Scientist: The target is a PilZ domain-containing protein from Microbacteriaceae: MLRPVPPLPIRPDPEPAYRVPWHFDRTLERPRFALVNVGDEVLHAISLHLLGSGTMLSRAPVTVRPAERLSTTIRGDDLALDTILVVRWFRPDGGEYLWRVSF

The starting design is a 76-residue minibinder: SFSNAEKRRIADGAVAIERELVRRLKNGRVLRGEGMSEEQTARKMRRIEAYLDRIERVPAADLPDELVAALANTVQ

Predicted complex (target, then binder):
């Protein structure tokens, strides 16, 4: 006698891929910007880096909880043209992630 | 103000840091979200690399103090 075979699943809903948990708020009066944690996880050891000619004050890595904001001041003559913000964080499982953000 | 030796050190340090970040972006788990298309991203990345090449090649005496101060923030 064979083991019971579990029923085949109906075509499953698409599994959500891990999506960027950030919203980059560009609506503040320049030179202020903010990242908002719009996901449901606490994000750890967030650090921000610029590539290109834009400038930003250095800051220590921080933890950002769901719905919390991380404010920063970023200066430049044409950030949309010549600067990329790179956001680095760790998920609770320890995975490291990078995200390139345009202005 | 910065001496020419300080300018060269700061500029080279900043370029090295940004080049390392570019390398990590090519090799890491880089998420895509809202924003730039792949074509726009590639174009902007090439522009940034050209900018770094220029900073690396400009003689220290020709680097403006304001630029060097901004690059010093990157070295942190």
């Amino acid at each position: 006698m064979l083991r019971p075979v579990p029923p085949l699943p109906i075509r499953p809903d698409p599994e959500p891929a891990y999506r960027v948990p950030w919203h980059f708020d560009r609506t503040l009066e320049r030179p202020r910007f903010a990242l908002v944690n719009v996901g449901d996880e606490v994000l750890h050891a967030i650090s921000l880096h610029l590539l290109g000619s834009g400038t930003m004050l250095s800051r220590a890595p921080v933890t950002v909880r769901p719905a919390e904001r991380l404010s920063t001041t970023i200066r430049g003559d044409d950030l949309a043209l010549d600067t990329i913000l790179v956001v680095r964080w760790f998920r609770p499982d320890g995975g490291e992630y990078l995200w390139r953000v345009s202005f | 103000s910065f001496s020419n030796a300080e300018k060269r050190r700061i500029a080279d340090g900043a370029v090295a840091i940004e080049r390392e970040l570019v390398r990590r972006l090519k090799n890491g788990r880089v998420l895509r979200g809202e924003g730039m298309s792949e074509e726009q991203t590639a174009r902007k990345m090439r522009r940034i690399e050209a900018y770094l090449d220029r900073i690396e090649r400009v003689p220290a005496a020709d680097l403006p103090d304001e630029l060097v101060a901004a690059l010093a923030n990157t070295v942190q």

How does it sit?

Colleague: All structures and binding changes here are computed by a model, not measured. The binder's first helix lies across target Leu51, Val86 and Leu98, and its second meets Leu81, Ile84 and Gly52. The loop between them reaches target Val20, and the third helix touches Thr55.

Scientist: Call the best design so far the template. Binder Lys44 hydrogen-bonds to target Ala80, Thr83 and Ser102, while binder Tyr51 rests on Gly52 and Ser53. Should I expect K44L with Y51M to leave binding intact, or change it?

Colleague: Expect a change for the worse. Leu44 touches target Asp82 and Ile84 but cannot make lysine's hydrogen bonds, and Met51 keeps only Gly52. Either loss could be responsible.

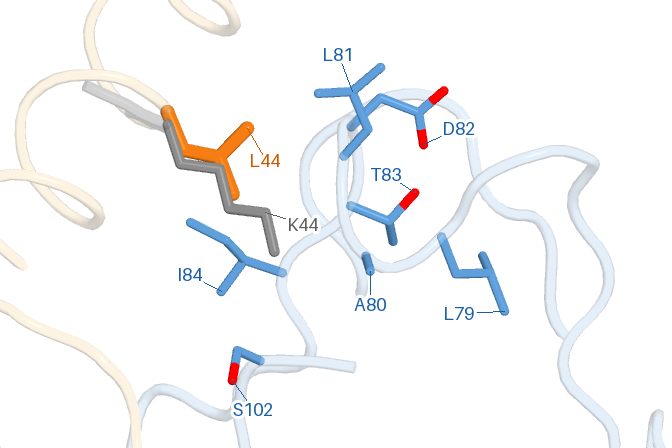
K44L near target Ala80, Thr83 and Ser102, with the old side chain gray, the new orange and target residues blue. The close-ups each come from a single predicted structure, whose polar contacts are dashed; the text follows the consensus of the predictions, so the two can differ.

Scientist: Binder Glu18 touches target Leu51 and hydrogen-bonds to Gly52's backbone; binder Arg24 forms a salt bridge with Glu96. True or false: E18R with R24K binds less tightly than the template.

Colleague: True, as predicted here. Arg18 loses the hydrogen bond, and Lys24 keeps the bridge but sits near positive target Arg88. Both could contribute.

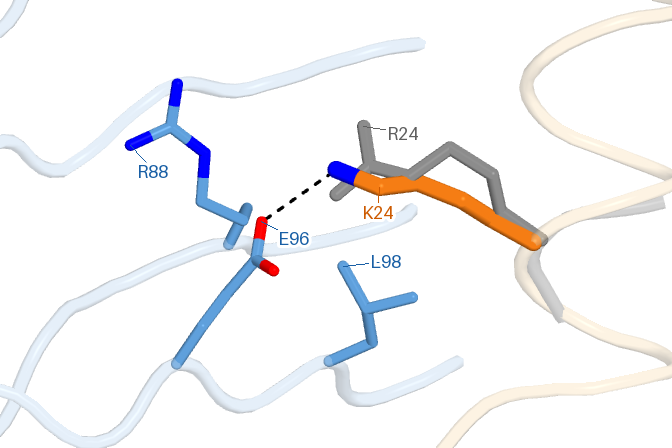
R24K with target Arg88, Glu96 and Leu98.

Scientist: Does E18L alone, replacing that partner of target Gly52, leave binding intact?

Colleague: No, predicted binding is badly impaired. The variant cannot be placed reliably, so blaming the missing hydrogen bond is only an inference.

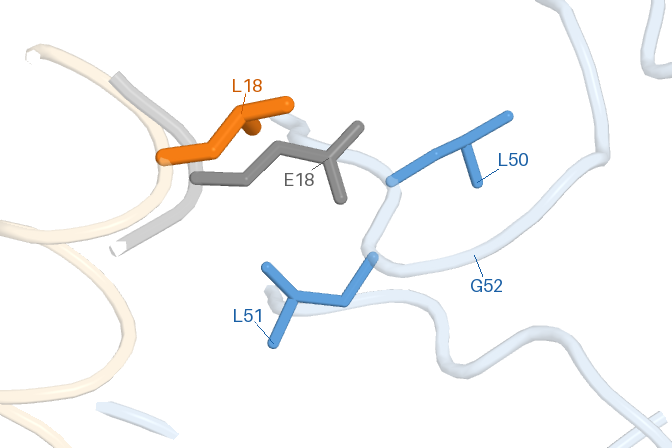
E18L with target Leu50, Leu51 and Gly52.

Scientist: Binder Ile48 nestles against target Leu51, Gly52 and Ile84. Would I48M tighten or loosen the grip?

Colleague: Loosen it greatly, in the model. No dependable binding arrangement emerges; perhaps this spot needs isoleucine's compact, branched shape.

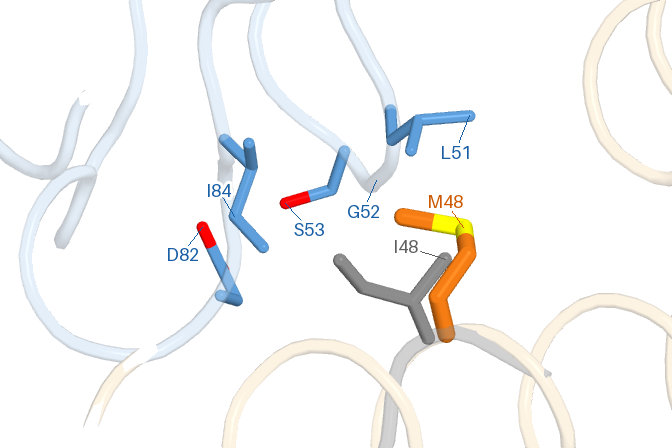
I48M overlaid near target Leu51, Gly52 and Ile84.

Scientist: Binder Leu25 contacts target Val86, Leu98 and Arg100, and binder Arg32 grazes Val20. Is L25I with R32P favourable or unfavourable?

Colleague: Strongly favourable by prediction, and it becomes the template. Ile25 keeps only target Val86, but Pro32 meets Arg19 and makes a backbone hydrogen bond with Val20. Binder Glu34 and Met36 gain bonds to the backbone of target Phe24 and Arg100. Proline may steady the loop, though neither mutation is tested alone.

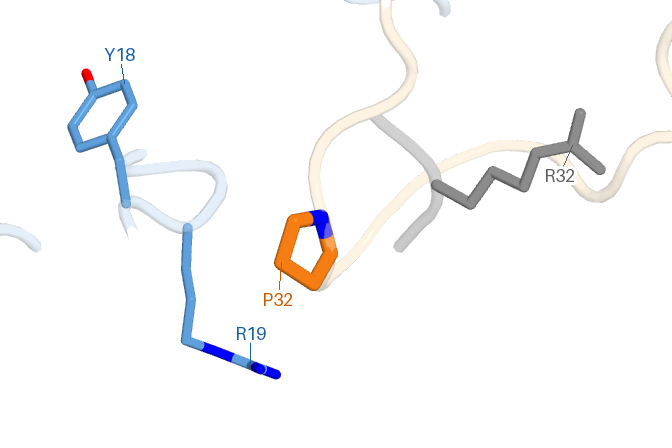
R32P overlaid near target Tyr18 and Arg19.

Scientist: Give me a call on E18L with P32V, where the old residues bond to target Gly52 and Val20: keep, cut, or indifferent?

Colleague: Cut; computed binding worsens. Leu18 still touches target Leu51, and Val32 shifts to Arg100. Both hydrogen bonds vanish, which probably accounts for it.

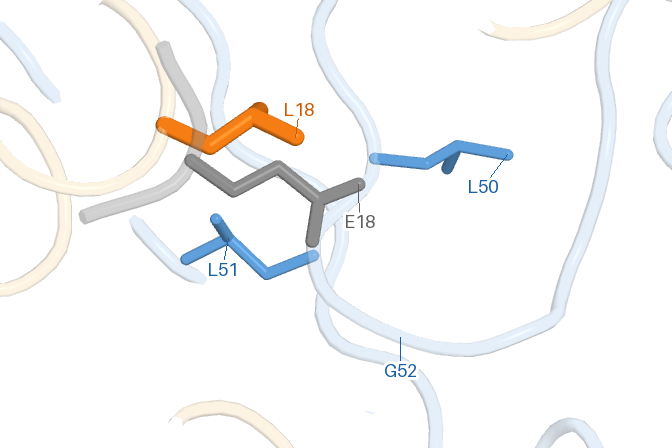
E18L beside target Leu51 and Gly52.

Scientist: Binder Val30 brushes target Arg100, and binder Leu31 lies against Tyr18, Val20, Trp89 and Tyr97. Should I expect V30Y with L31M to change binding?

Colleague: Yes, much for the worse in the prediction. Tyr30 leans on target Arg100 and Met31 adds a backbone bond to Leu98, but binder Pro32 leaves Arg19 and Val20. The added bulk may displace the loop.

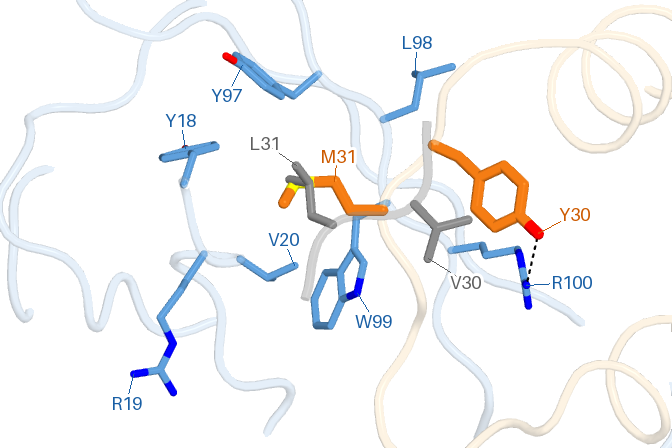
V30Y and L31M with target Val20, Leu98 and Arg100.

Scientist: Binder Glu34 hydrogen-bonds to target His23, Phe24 and Trp99. True or false: E34A binds less tightly.

Colleague: False; modelled binding is roughly equal, and the template stays. Ala34 has no lasting contact, but binder Val30 settles onto target Leu98, Trp99 and Arg100, possibly compensating.

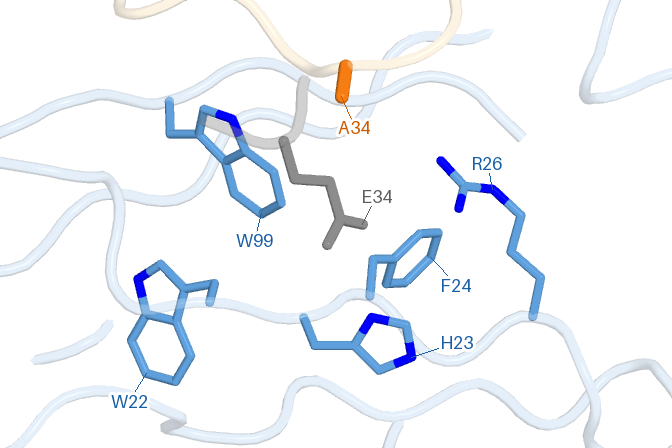
E34A with target His23, Phe24 and Trp99.

Scientist: Binder Ile48 and Tyr51 together cover target Leu51 through Ser53, plus Ile84. Does I48Y with Y51H leave binding intact?

Colleague: No, it severely impairs predicted binding. Tyr48 misses target Ile84, His51 finds no stable partner, and binder Glu18 loses its bond to Gly52. A ring at 48 may fit poorly, though either mutation could be at fault.

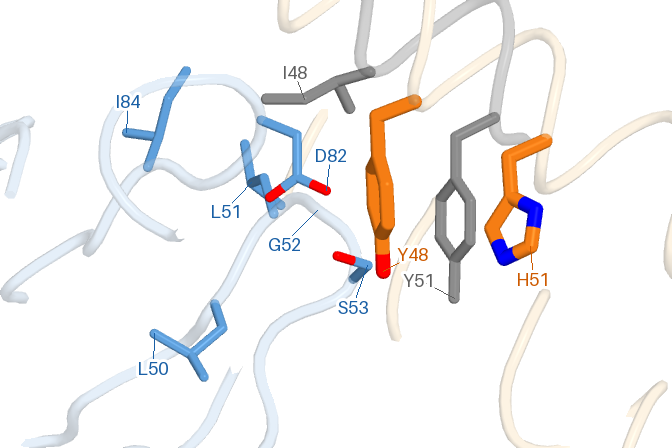
I48Y and Y51H with target Leu51, Gly52, Ser53 and Ile84.

Scientist: Would V30W, where valine only skims target Arg100, tighten or loosen the grip?

Colleague: Loosen it sharply, the model says. Trp30 spreads over target Val86, Leu98, Trp99 and Arg100, yet binder Pro32 again leaves Arg19 and Val20. A large ring seems to win contacts at the loop's expense.

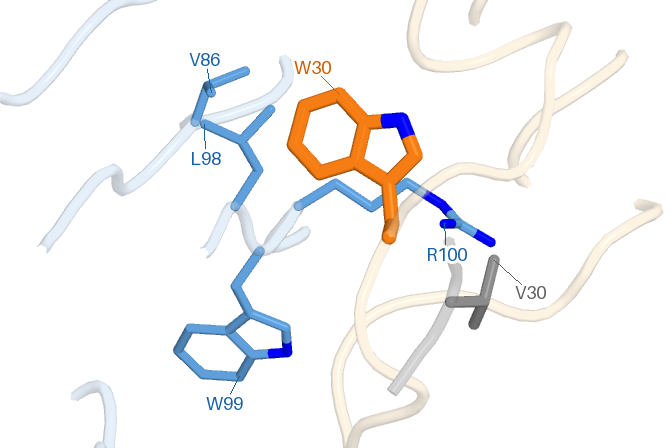
V30W with target Val86, Leu98, Trp99 and Arg100.

Scientist: Binder Arg29 has no consistent target contact. State whether R29D is favourable or unfavourable.

Colleague: Favourable for predicted binding, so it joins the template. Asp29 just grazes target Leu98. Binder Val30 gains Leu98, Trp99 and Arg100, while binder Leu31 leaves Tyr18, Trp89 and Tyr97. The neutral E34A shows the same shift, so contacts alone don't explain this. Less positive charge near target Arg100 may help.

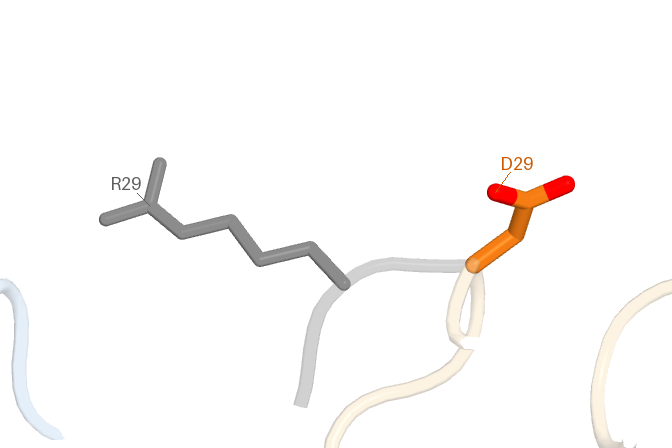
R29D, with no target residue near enough to draw.

Scientist: Binder Ile25 now touches target Arg100, and Pro32's backbone bonds to target Trp99. Keep, cut, or indifferent on I25Y with P32I?

Colleague: Cut; expected binding falls steeply. The model finds no trustworthy placement, leaving crowding at 25 or a floppier loop as guesses.

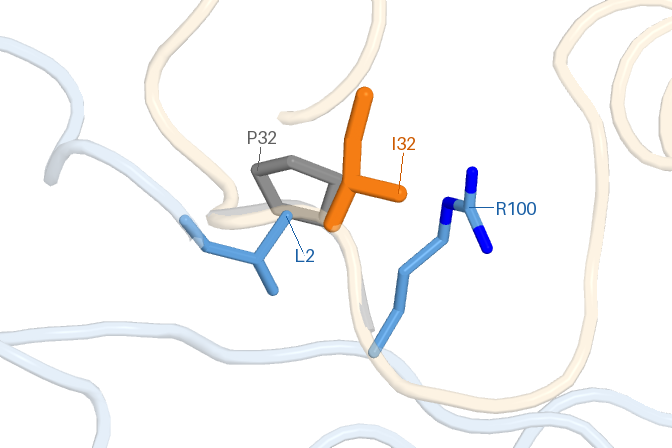
P32I with target Leu2 and Arg100.

Scientist: With binder Glu18 on target Leu51 and Gly52, and Ile25 on target Arg100, should I expect E18Q with I25M to change binding?

Colleague: Expect it to stay intact; the template is unchanged. Both residues keep those contacts. Glutamine still bonds to target Gly52, suggesting that hydrogen bonding matters more here than charge.

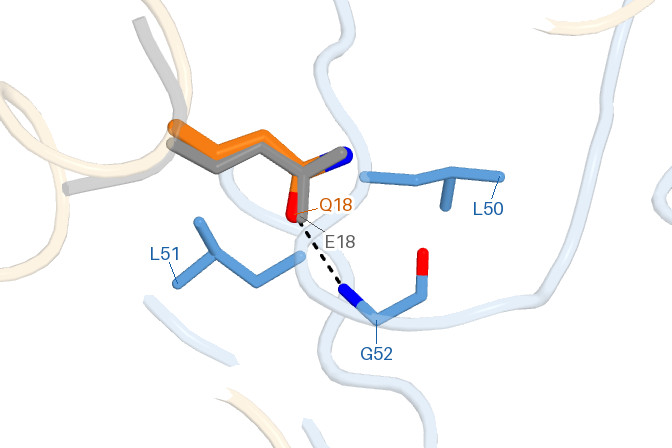
E18Q with target Leu50, Leu51 and Gly52.

Scientist: Binder Gly33 pairs backbone to backbone with target Arg100. True or false: G33K binds less tightly.

Colleague: True, far less tightly in the model. Lys33 keeps that bond and touches target Val101, but approaches Arg26. Charge repulsion or the loss of glycine's flexibility could explain it.

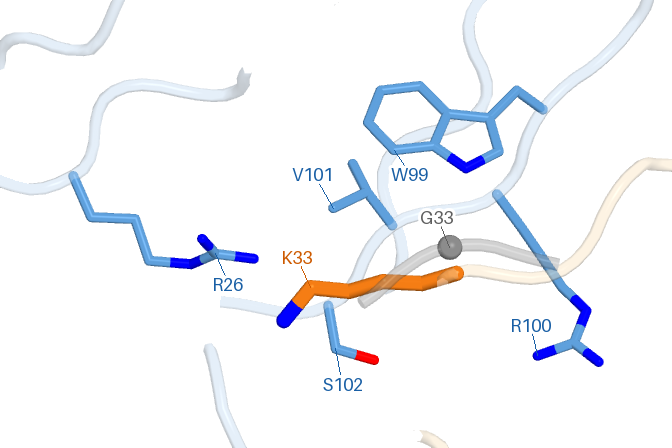
G33K with target Arg26, Arg100 and Val101.

Scientist: Binder Leu31 now touches target Val20 and Trp99, with backbone bonds to Leu98 and Arg100. Does L31M alone leave binding intact?

Colleague: Yes, predicted binding is essentially untouched, and leucine stays. Met31 retains those contacts and adds target Tyr18. That points toward V30Y in the earlier pair, although the template differs.

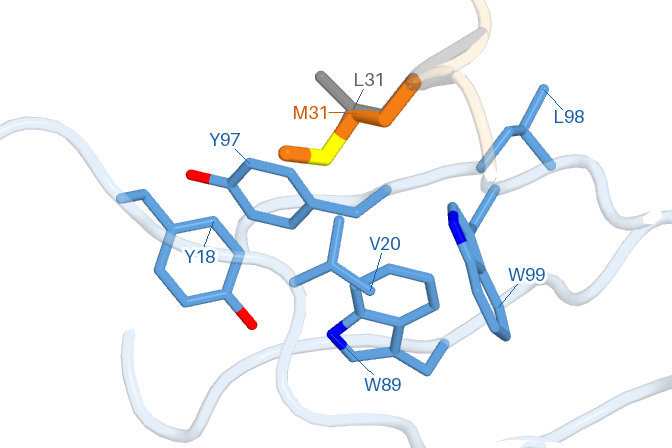
L31M with target Tyr18, Val20 and Trp99.

Scientist: Binder Glu18 holds target Gly52, while binder Glu38 has no regular partner. Would E18Y with E38W tighten or loosen the grip?

Colleague: Loosen it greatly, by prediction. The new tyrosine bonds to target Leu50's backbone instead, Trp38 meets target Arg100, and binder Tyr51 loses Gly52 and Ser53. The ring at 18 may disturb that patch, but its effect isn't isolated.

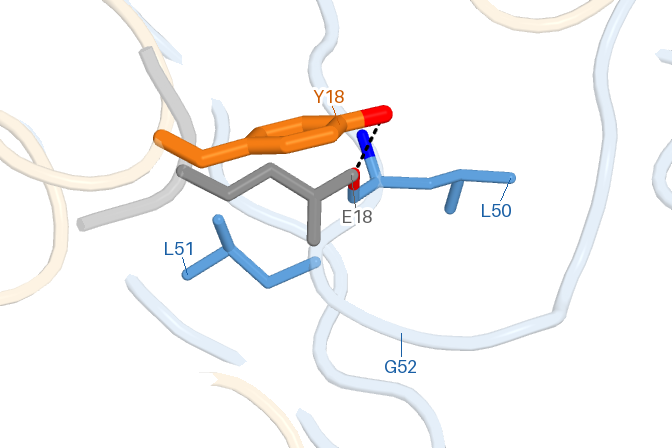
E18Y with target Leu50, Leu51 and Gly52.

Scientist: Binder Met45 scarcely reaches target Ile84, and binder Ala70 touches Thr55. Is M45L with A70K favourable or unfavourable?

Colleague: Favourable in the model, and both carry forward. Leu45 remains peripheral, whereas Lys70 lies along target Ser53 and Thr55 and bonds to the backbone of Gly52 and Gly54. Binder Tyr51 also gains a bond to Gly52. Lysine's amine suits exposed backbone carbonyls, a plausible reason, though M45L may contribute.

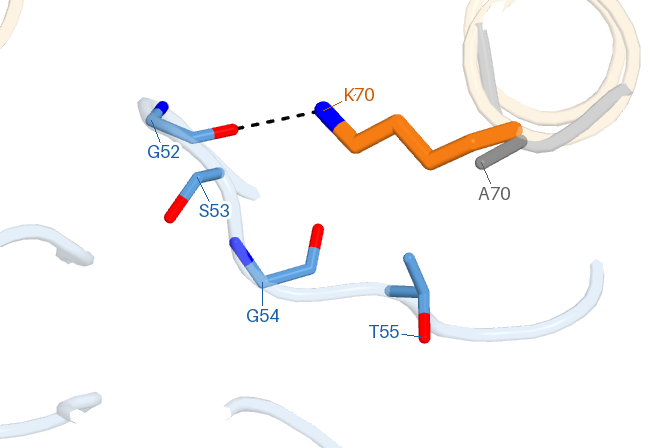
A70K with target Gly52, Ser53, Gly54 and Thr55.

Scientist: Binder Pro32 bonds to target Trp99, and Ile48 sits on target Leu51, Gly52 and Ile84. Your call on P32D with I48Y?

Colleague: Cut; computed binding is much worse. Asp32 gains a salt bridge to target Arg100, but Tyr48 loses Ile84, and binder Glu18 and Lys44 lose bonds to Gly52 and Ser102. The resemblance to the other I48Y variant suggests the ring fits badly, though losing proline may also cost.

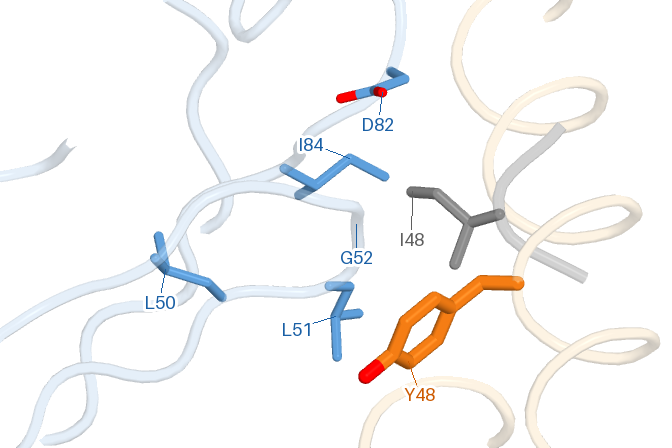
I48Y with target Leu51, Gly52 and Ile84.

Scientist: Which design comes out best overall?

Colleague: The one carrying L25I, R29D, R32P, M45L and A70K. Its interface is confidently modelled, and its predicted binding is far better than the start's: SFSNAEKRRIADGAVAIERELVRRIKNGDVLPGEGMSEEQTARKLRRIEAYLDRIERVPAADLPDELVAKLANTVQ

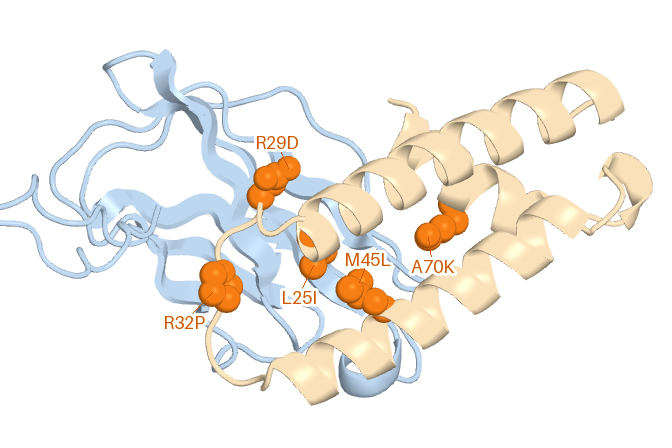
The final complex, with the target pale blue, the binder pale orange and side chains that differ from the start as orange spheres.

Scientist: So what does this target want from a binder?

Colleague: The predictions favour compact hydrophobic packing bordered by hydrogen bonds to the target's backbone. Binder Leu21, Val22 and Ile48 cover target Leu51, with Ile48 also reaching Ile84. Around them, glutamate or glutamine at 18, Tyr51 and Lys70 engage the target's Gly52 loop, while binder Lys44 ties down Ala80, Thr83 and Ser102.

They also favour a binder loop that pairs its backbone with target Leu98 through Arg100: aspartate over arginine at 29, a small valine at 30, leucine or methionine at 31, proline at 32 and glycine at 33. Nearby, position 25 accepts isoleucine or methionine, and the side chain at 34 looks dispensable.

They disfavour aromatic rings at binder positions 30 and 48, methionine at 48, lysine at 33, and replacements at 18 or 44 that give up the existing hydrogen bonds, though some of that evidence comes from paired mutations. An extra contact seems worth little if it unseats its neighbours.